The starting design is a 78-residue minibinder that lays one of its strands alongside a strand of its target, an EthD domain-containing protein from Mycena.

Target: MLPPKTPLGLGVALIDNGPDVTDEQLADWYEGEHIPRRLTVPGIMSAQRFKAIDSKTPKWLTLVDLEAPEIASSPAYLALASQGSDTEKLIFSKLGGTSVQIYAHTQTFVHPNTIPKNDLPTKYLLTVGFVPDSTEAGAELDKWYEEEHMELLAKVPGWKAGKRFLLTSQKNRGSLADQPEAKYFAVHWFDNKDFAGTPEFQHASSTPWRLRILEHCTREARTWELTKDFGSA

Starting binder: MARDVEELVEILVQLYERGKIRTSEFRALARLIERRAGVSISFLFSSKNFPVYRIKYSGGPLSEDDYEEILRLLERFE

The predicted pose of the binder on its target:
């Protein structure tokens, strides 16, 4: 039996419904048509949908595993735009805003007690985007993540794994027109929603090195709950 | 091309943690995976006894033949 391929790209979709699309309408269309059609594209491997639990906007996140970032510019992928139903066209005309981001997968970090095929995805997700103000700040961010930050996060009860990514492209629309281009993006899987209140997380978030990182990077952290796992294509 | 490296590394780490392979065997198998998959595998130790492993991706896809060869080698230690 063949193992699942390791994805080397990630699609990230943030969606703001706006006043004219209810959460139920969005879910019905997204889960019933939008994502299933995308999963027919060669190289789209899986998708998972999340709801914000941090009281911030946008409220909706979708992660789409890609064999490579270039899948998002493949002919089969681009053909999806002309194949949308009347329902899809109507929903898109009413959405408040979207941000679609394509990333290259650069690193995977795994807790030694995690069995990824059994334990992932977890129900809770932390996403962290960084916008460094220079190439040098980005290099220091890499060094900090590898030499200090991952070790400290790995001590947080319930941390199972994380991945890091580099941005390859982004398209923003509507209410999300100003969504930052987070060149560095990280995803962390937790088995509980209370991780941010632990002493271990607070320690990881308050080191002198982290404070220096944030002098030269803009950071956005979001917390999410899994609402739909579309599984593997 | 498919890259099944994360599964192979998971198996390798589990074998090591369960005492099924010695450190020298672990090192040799990790280097084999690194060479065939074009990845870097390292361990991020805290002073607190749990090594988080890291995979950095820089190479091309792992061939089906290489995947199966490495899997068969790992299975010998089950």
């Amino acid at each position: 039996m063949l193992p699942p391929k390791t994805p080397l790209g990630l699609g990230v979709a943030l969606i703001d419904n706006g006043p004219d699309v209810t959460d139920e309408q969005l879910a019905d269309w997204y889960e019933g048509e939008h994502i299933p059609r995308r999963l027919t594209v060669p190289g789209i491997m899986s998708a998972q949908r999340f709801k914000a639990i941090d009281s911030k906007t946008p409220k909706w996140l979708t992660l789409v595993d890609l064999e490579a970032p270039e899948i998002a510019s493949s002919p089969a992928y681009l053909a999806l735009a002309s194949q949308g139903s009347d329902t899809e066209k109507l929903i898109f005309s009413k959405l408040g805003g979207t941000s679609v981001q394509i990333y290259a997968h650069t690193q995977t970090f795994v807790h030694p007690n995690t069995i990824p095929k059994n334990d992932l995805p977890t129900k809770y997700l932390l996403t962290v985007g960084f916008v460094p103000d220079s190439t040098e700040a980005g290099a220091e961010l890499d060094k900090w993540y590898e030499e200090e930050h991952m070790e400290l996060l790995a001590k947080v009860p319930g941390w199972k794994a994380g991945k890091r990514f580099l941005l390859t492209s982004q398209k923003n629309r509507g209410s999300l027109a100003d969504q930052p281009e987070a060149k560095y993006f990280a995803v962390h899987w937790f088995d509980n929603k209370d991780f941010a209140g632990t002493p271990e997380f607070q320690h990881a978030s308050s080191t002198p090195w982290r404070l220096r990182i944030l002098e030269h990077c803009t950071r956005e952290a979001r917390t999410w709950e899994l609402t739909k796992d579309f599984g593997s294509a | 091309m498919a890259r099944d490296v994360e599964e192979l590394v998971e198996i390798l780490v589990q074998l090591y943690e369960r005492g099924k392979i010695r450190t020298s065997e672990f090192r040799a198998l990790a280097r084999l995976i690194e060479r065939r998959a074009g990845v870097s595998i390292s361990f991020l130790f805290s002073s607190k006894n749990f090594p988080v492993y890291r995979i950095k991706y820089s190479g091309g896809p792992l061939s089906e033949d290489d995947y199966e060869e490495i899997l068969r080698l790992l299975e010998r230690f089950e």

The binder's Y53, I55 and Y57 make backbone hydrogen bonds with the target's V110, T108 and T106, respectively. Between them, binder R54 and K56 form salt bridges to E146 on a target helix, while the binder's first helix rests against proline-rich stretches of the target. Every structure here, and every verdict on binding, comes from computation rather than measurement. Each mutant is built on and compared with the template, the best design so far.

Is the binder worse after R54H and Y57W than the starting template? Prediction: yes, it binds worse.

On the binder's pairing strand, R54 touches target F109 and bridges to E146, while Y57 nestles among target T6, L8 and H105 through T108. Histidine is shorter than arginine and mostly neutral, and tryptophan is bulkier than tyrosine. Either could be costly, but the mutant cannot be placed reliably.

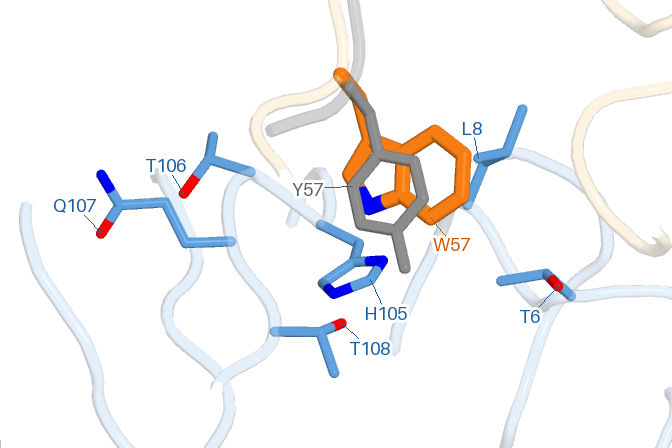
Y57W beside target T6, L8 and H105 through T108, with the old side chain gray, the new one orange and target residues blue. Throughout, dashed lines are the polar contacts of just the one model drawn; the text goes by what most predictions agree on, which may be fewer bonds.

Do L44M and Y57T reduce affinity for the target? Prediction: yes, affinity seems to decrease.

Binder L44, on the other strand, leans on target F109. Methionine keeps that position greasy, whereas threonine gives up the broad ring at 57. No dependable pose emerges, and the two effects cannot be separated.

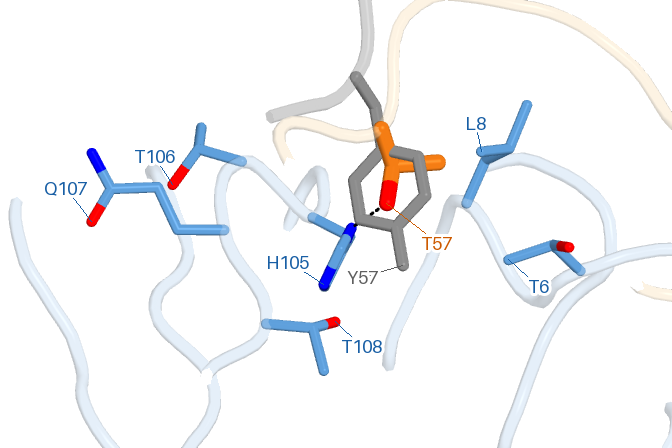
Y57T with target T6, L8 and H105 through T108.

Do D4A and E17D make the binder bind better? Prediction: no, it binds worse.

In the binder's first helix, D4 touches target P3 and E17 touches target P112. Both side chains get shorter, and aspartate suits a helix less well than glutamate. With the mutant's placement uncertain, these are only possible causes.

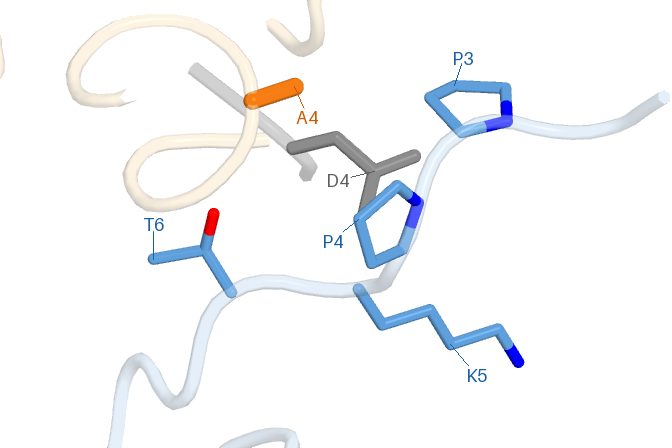
D4A near target P3, P4, K5 and T6.

Is the binder worse after Y57N alone? Prediction: yes, it binds worse.

Again there is no trustworthy pose, but now a single mutation is responsible. Asparagine can still offer a backbone hydrogen bond, so the tyrosine side chain probably matters. Since the tryptophan and threonine mutants also lose, its particular shape and hydroxyl may suit the patch around target L8 and T108.

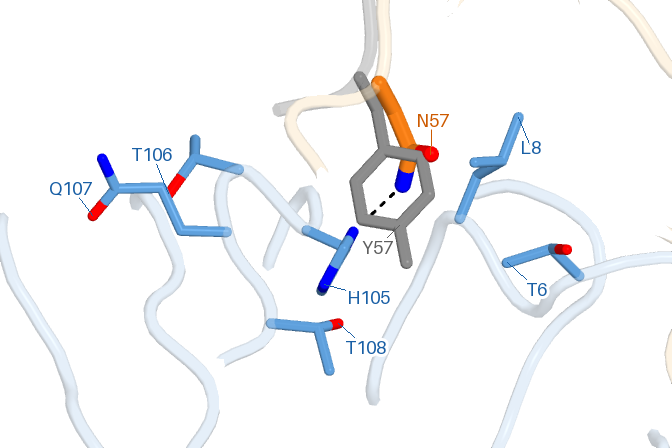
Y57N facing target T6, L8 and H105 through T108.

Do F50I and P51F reduce affinity? Prediction: no, affinity seems to increase.

At the start of the binder's pairing strand, F50 touches target P112 and K155, and P51 touches P112. Afterwards I50 keeps P112, while F51 lies against E151, A154 and K155 on the target helix. The ring plausibly covers the alanine and the nonpolar stems of its charged neighbors. Binder L44 also gains target E151, though the first helix sheds some contacts. Both mutations enter the template.

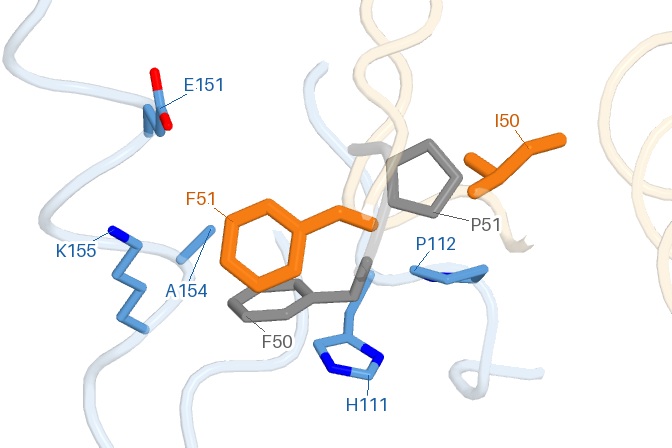
F50I and P51F among target H111, P112, E151, A154 and K155.

Do V52T and Y67W improve binding? Prediction: no, it binds far worse.

Binder V52 sits against target A154 and W159, and Y67, in the binder's third helix, against target P3. Threonine brings a hydroxyl into a nonpolar spot, and tryptophan needs more room. Either might explain the loss; the mutant has no well-defined pose to tell us.

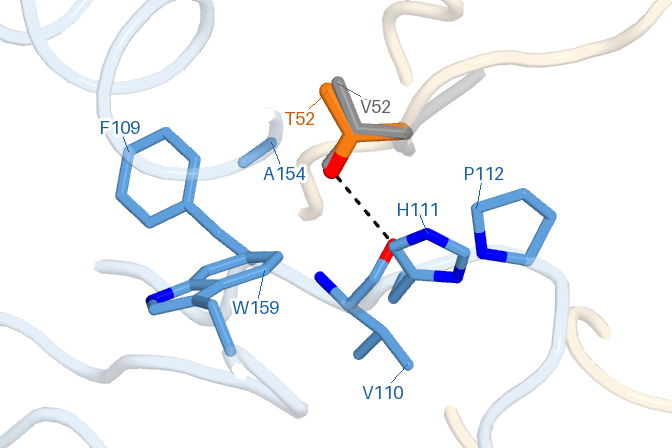
V52T with target F109 through P112, A154 and W159.

Is the binder worse than the template after I11R and I50F? Prediction: yes, it binds worse.

Binder position 11 makes no lasting target contact with either residue. The restored F50 only grazes target P112 and N113, and binder F51 loses target A154 and K155. Adjacent rings may interfere with each other, although arginine could also disturb the binder's first helix.

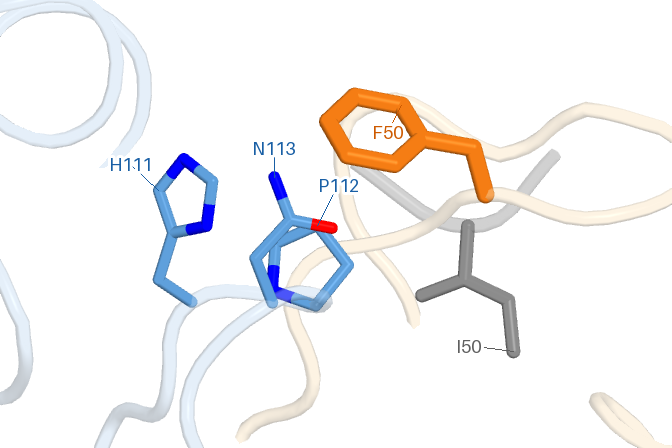
I50F next to target H111, P112 and N113.

Do L44F and K56L reduce affinity? Prediction: yes, affinity seems to fall sharply.

In this template, binder L44 touches target E151, while K56 lies along target Q107 and pairs with E146. Leucine cannot make that salt bridge, and phenylalanine may crowd position 44. The modelled complex is too uncertain to apportion blame.

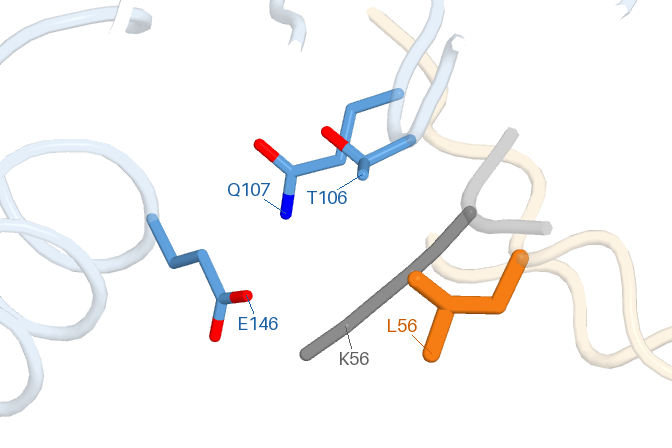
K56L beside target T106, Q107 and E146.

Do I55V and K56R make the binder bind better? Prediction: no, it binds far worse.

Binder I55 pairs with target T108 through its backbone, which valine could also do, and arginine preserves the charge facing target E146. Yet no convincing pose appears. The template's contacts do not explain so large a loss.

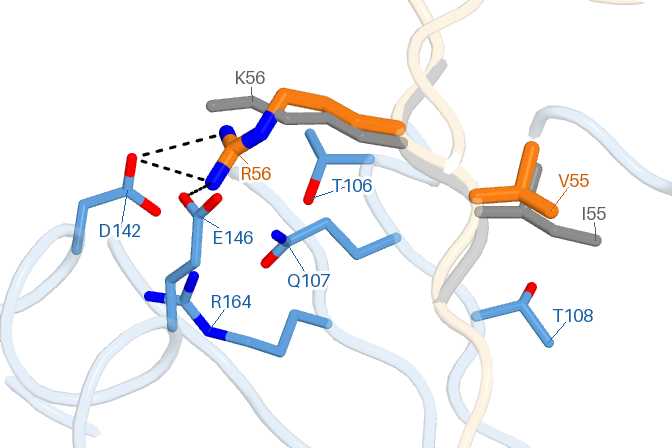
I55V and K56R with target T106 through T108, D142, E146 and R164.

Is the binder worse after R3N and K56R? Prediction: no, it binds about the same.

In the binder's opening loop, R3 touches target P3, whereas N3 merely brushes target K5 and T6. Binder R56 keeps target Q107 and E146 and adds a salt bridge to D142, perhaps offset by approaching the positive R164. Arginine is tolerated here, which casts suspicion on I55V in the previous mutant without proving it. The template stays.

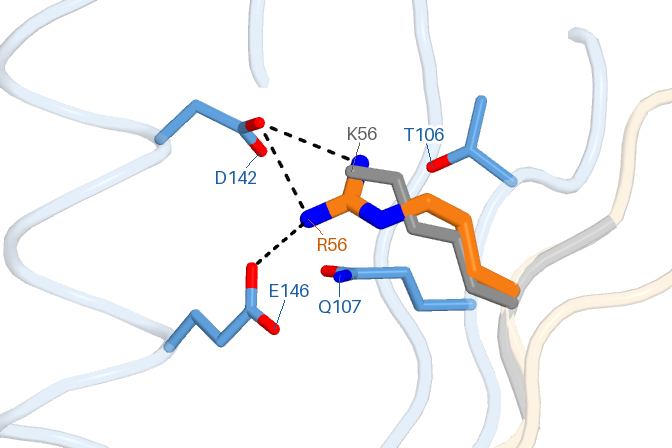
K56R near target T106, Q107, D142 and E146.

Do V5I and Y53V reduce affinity? Prediction: no, affinity seems to increase.

Binder V5, in the first helix, has a backbone hydrogen bond to target T6, which I5 only skims. V53 gives up tyrosine's packing against target V110 but keeps the backbone pairing. Nearby, binder F51 gains packing and a backbone hydrogen bond with target H111, and V52 moves from target A154 and W159 to F109. Valine favors strands and may help this one settle, though neither mutation is tested alone. Both are carried forward.

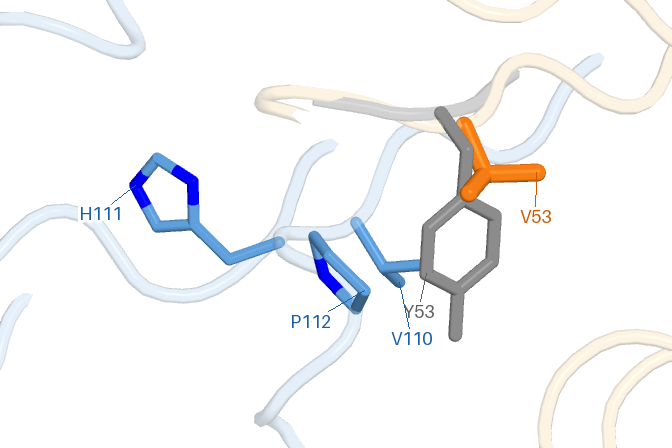
Y53V alongside target V110, H111 and P112.

Does R3E make the binder bind better? Prediction: yes, binding goes up.

Binder R3 has only glancing contacts with the target's N-terminal stretch. E3 rests on target T6 and P7 and forms a salt bridge with K163, despite the like charge of D65 nearby. Binder M1 and A2 also reach target P116, while E6 loses its hydrogen bond to target T108. The reversed charge probably helps anchor the loop, and R3E joins the template.

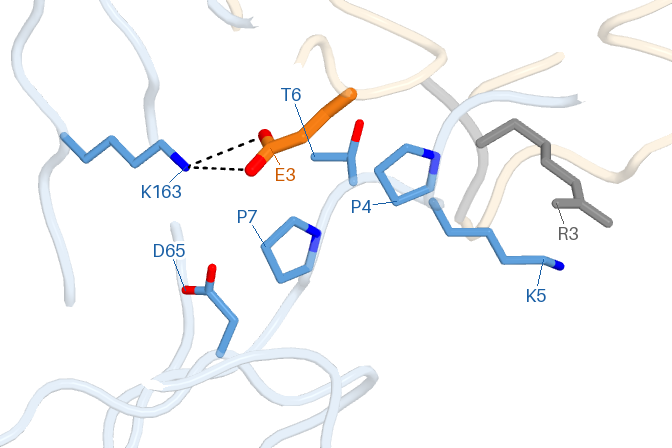
R3E with target P4 through P7, D65 and K163, the old binder laid onto the new pose.

Is the binder worse than this template after E64Y? Prediction: yes, it binds far worse.

Position 64, in the binder's third helix, touches target L2 as either glutamate or tyrosine, so the local contact explains little. Elsewhere, binder F51 loses target H111 and V13 loses target P112, although V52 regains target W159. The ring may shift how the whole binder sits.

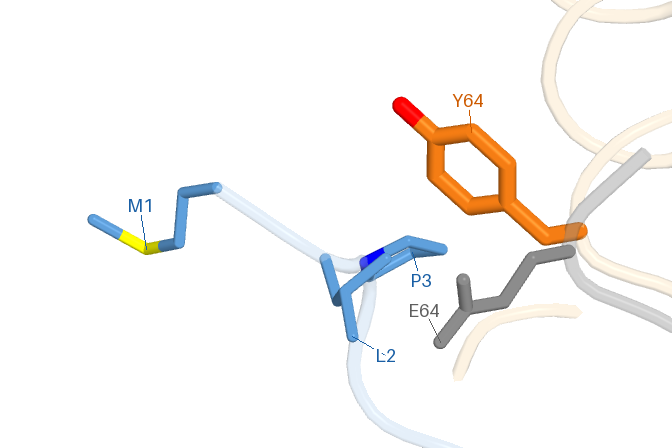
E64Y beside target M1, L2 and P3.

Do R36K and R54I reduce affinity? Prediction: yes, affinity seems to decrease.

Binder position 36, in the second helix, has no persistent target contact before or after. I54 still touches target F109 but loses arginine's salt bridge to E146. That is the likelier cause, consistent with the earlier mutant carrying R54H, though neither isolates position 54.

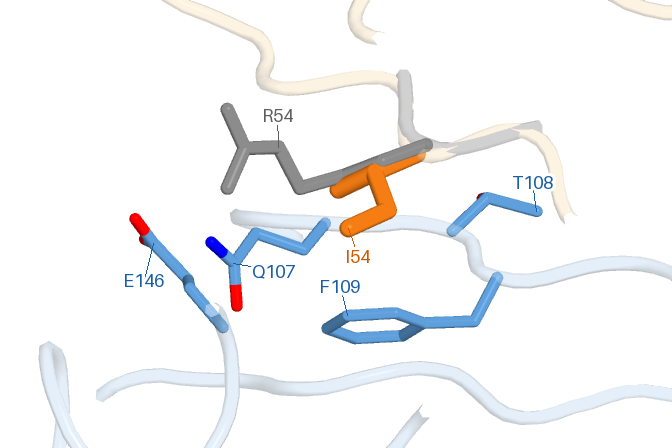
R54I with target Q107, T108, F109 and E146.

Do E3F and F51V improve binding? Prediction: no, it binds far worse.

Binder F3 cannot bridge to target K163 and only grazes target P3, while binder M1 and A2 lose target P116. V51 keeps just faint contact with target H111, P112 and A154, where phenylalanine spanned H111 and the helix. Both losses probably contribute.

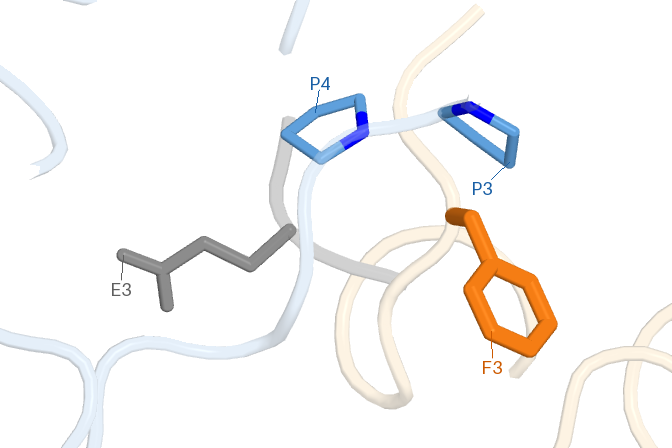
E3F near target P3 and P4, the old binder laid onto the new pose.

The best design therefore carries R3E, V5I, F50I, P51F and Y53V. It is predicted to bind far better than the start, with a confidently modelled interface.

Final binder: MAEDIEELVEILVQLYERGKIRTSEFRALARLIERRAGVSISFLFSSKNIFVVRIKYSGGPLSEDDYEEILRLLERFE

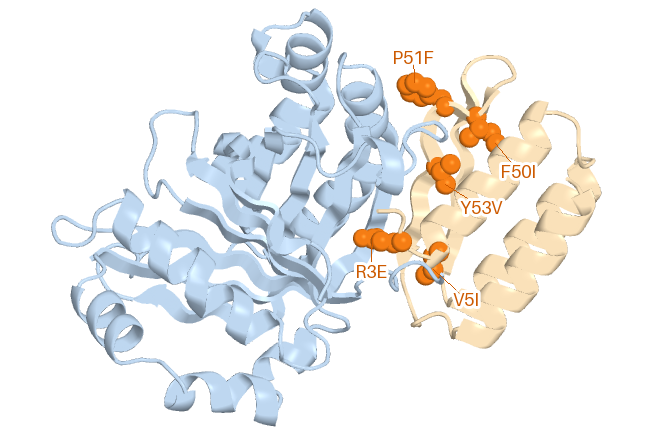
The whole final complex, with the target pale blue, the binder pale orange and side chains that differ from the start as orange spheres.

What does this target want? The predictions favor a binder strand paired with target T106, T108 and V110, with tyrosine at binder position 57, isoleucine at 55 and a nonpolar valine at 52. They favor positive side chains at 54 and 56 facing target E146, and glutamate at 3 facing target K163. Phenylalanine at 51 with isoleucine at 50 suits the surface between target H111, P112 and the helix, and valine at 53 with isoleucine at 5 is favored as a pair.

The clearest predicted changes to avoid are Y57N and E64Y, each tested alone. Evidence from paired mutations also cautions against removing the charges facing target E146, shrinking the binder's ring at 51, placing a second ring at 50 or making position 52 polar.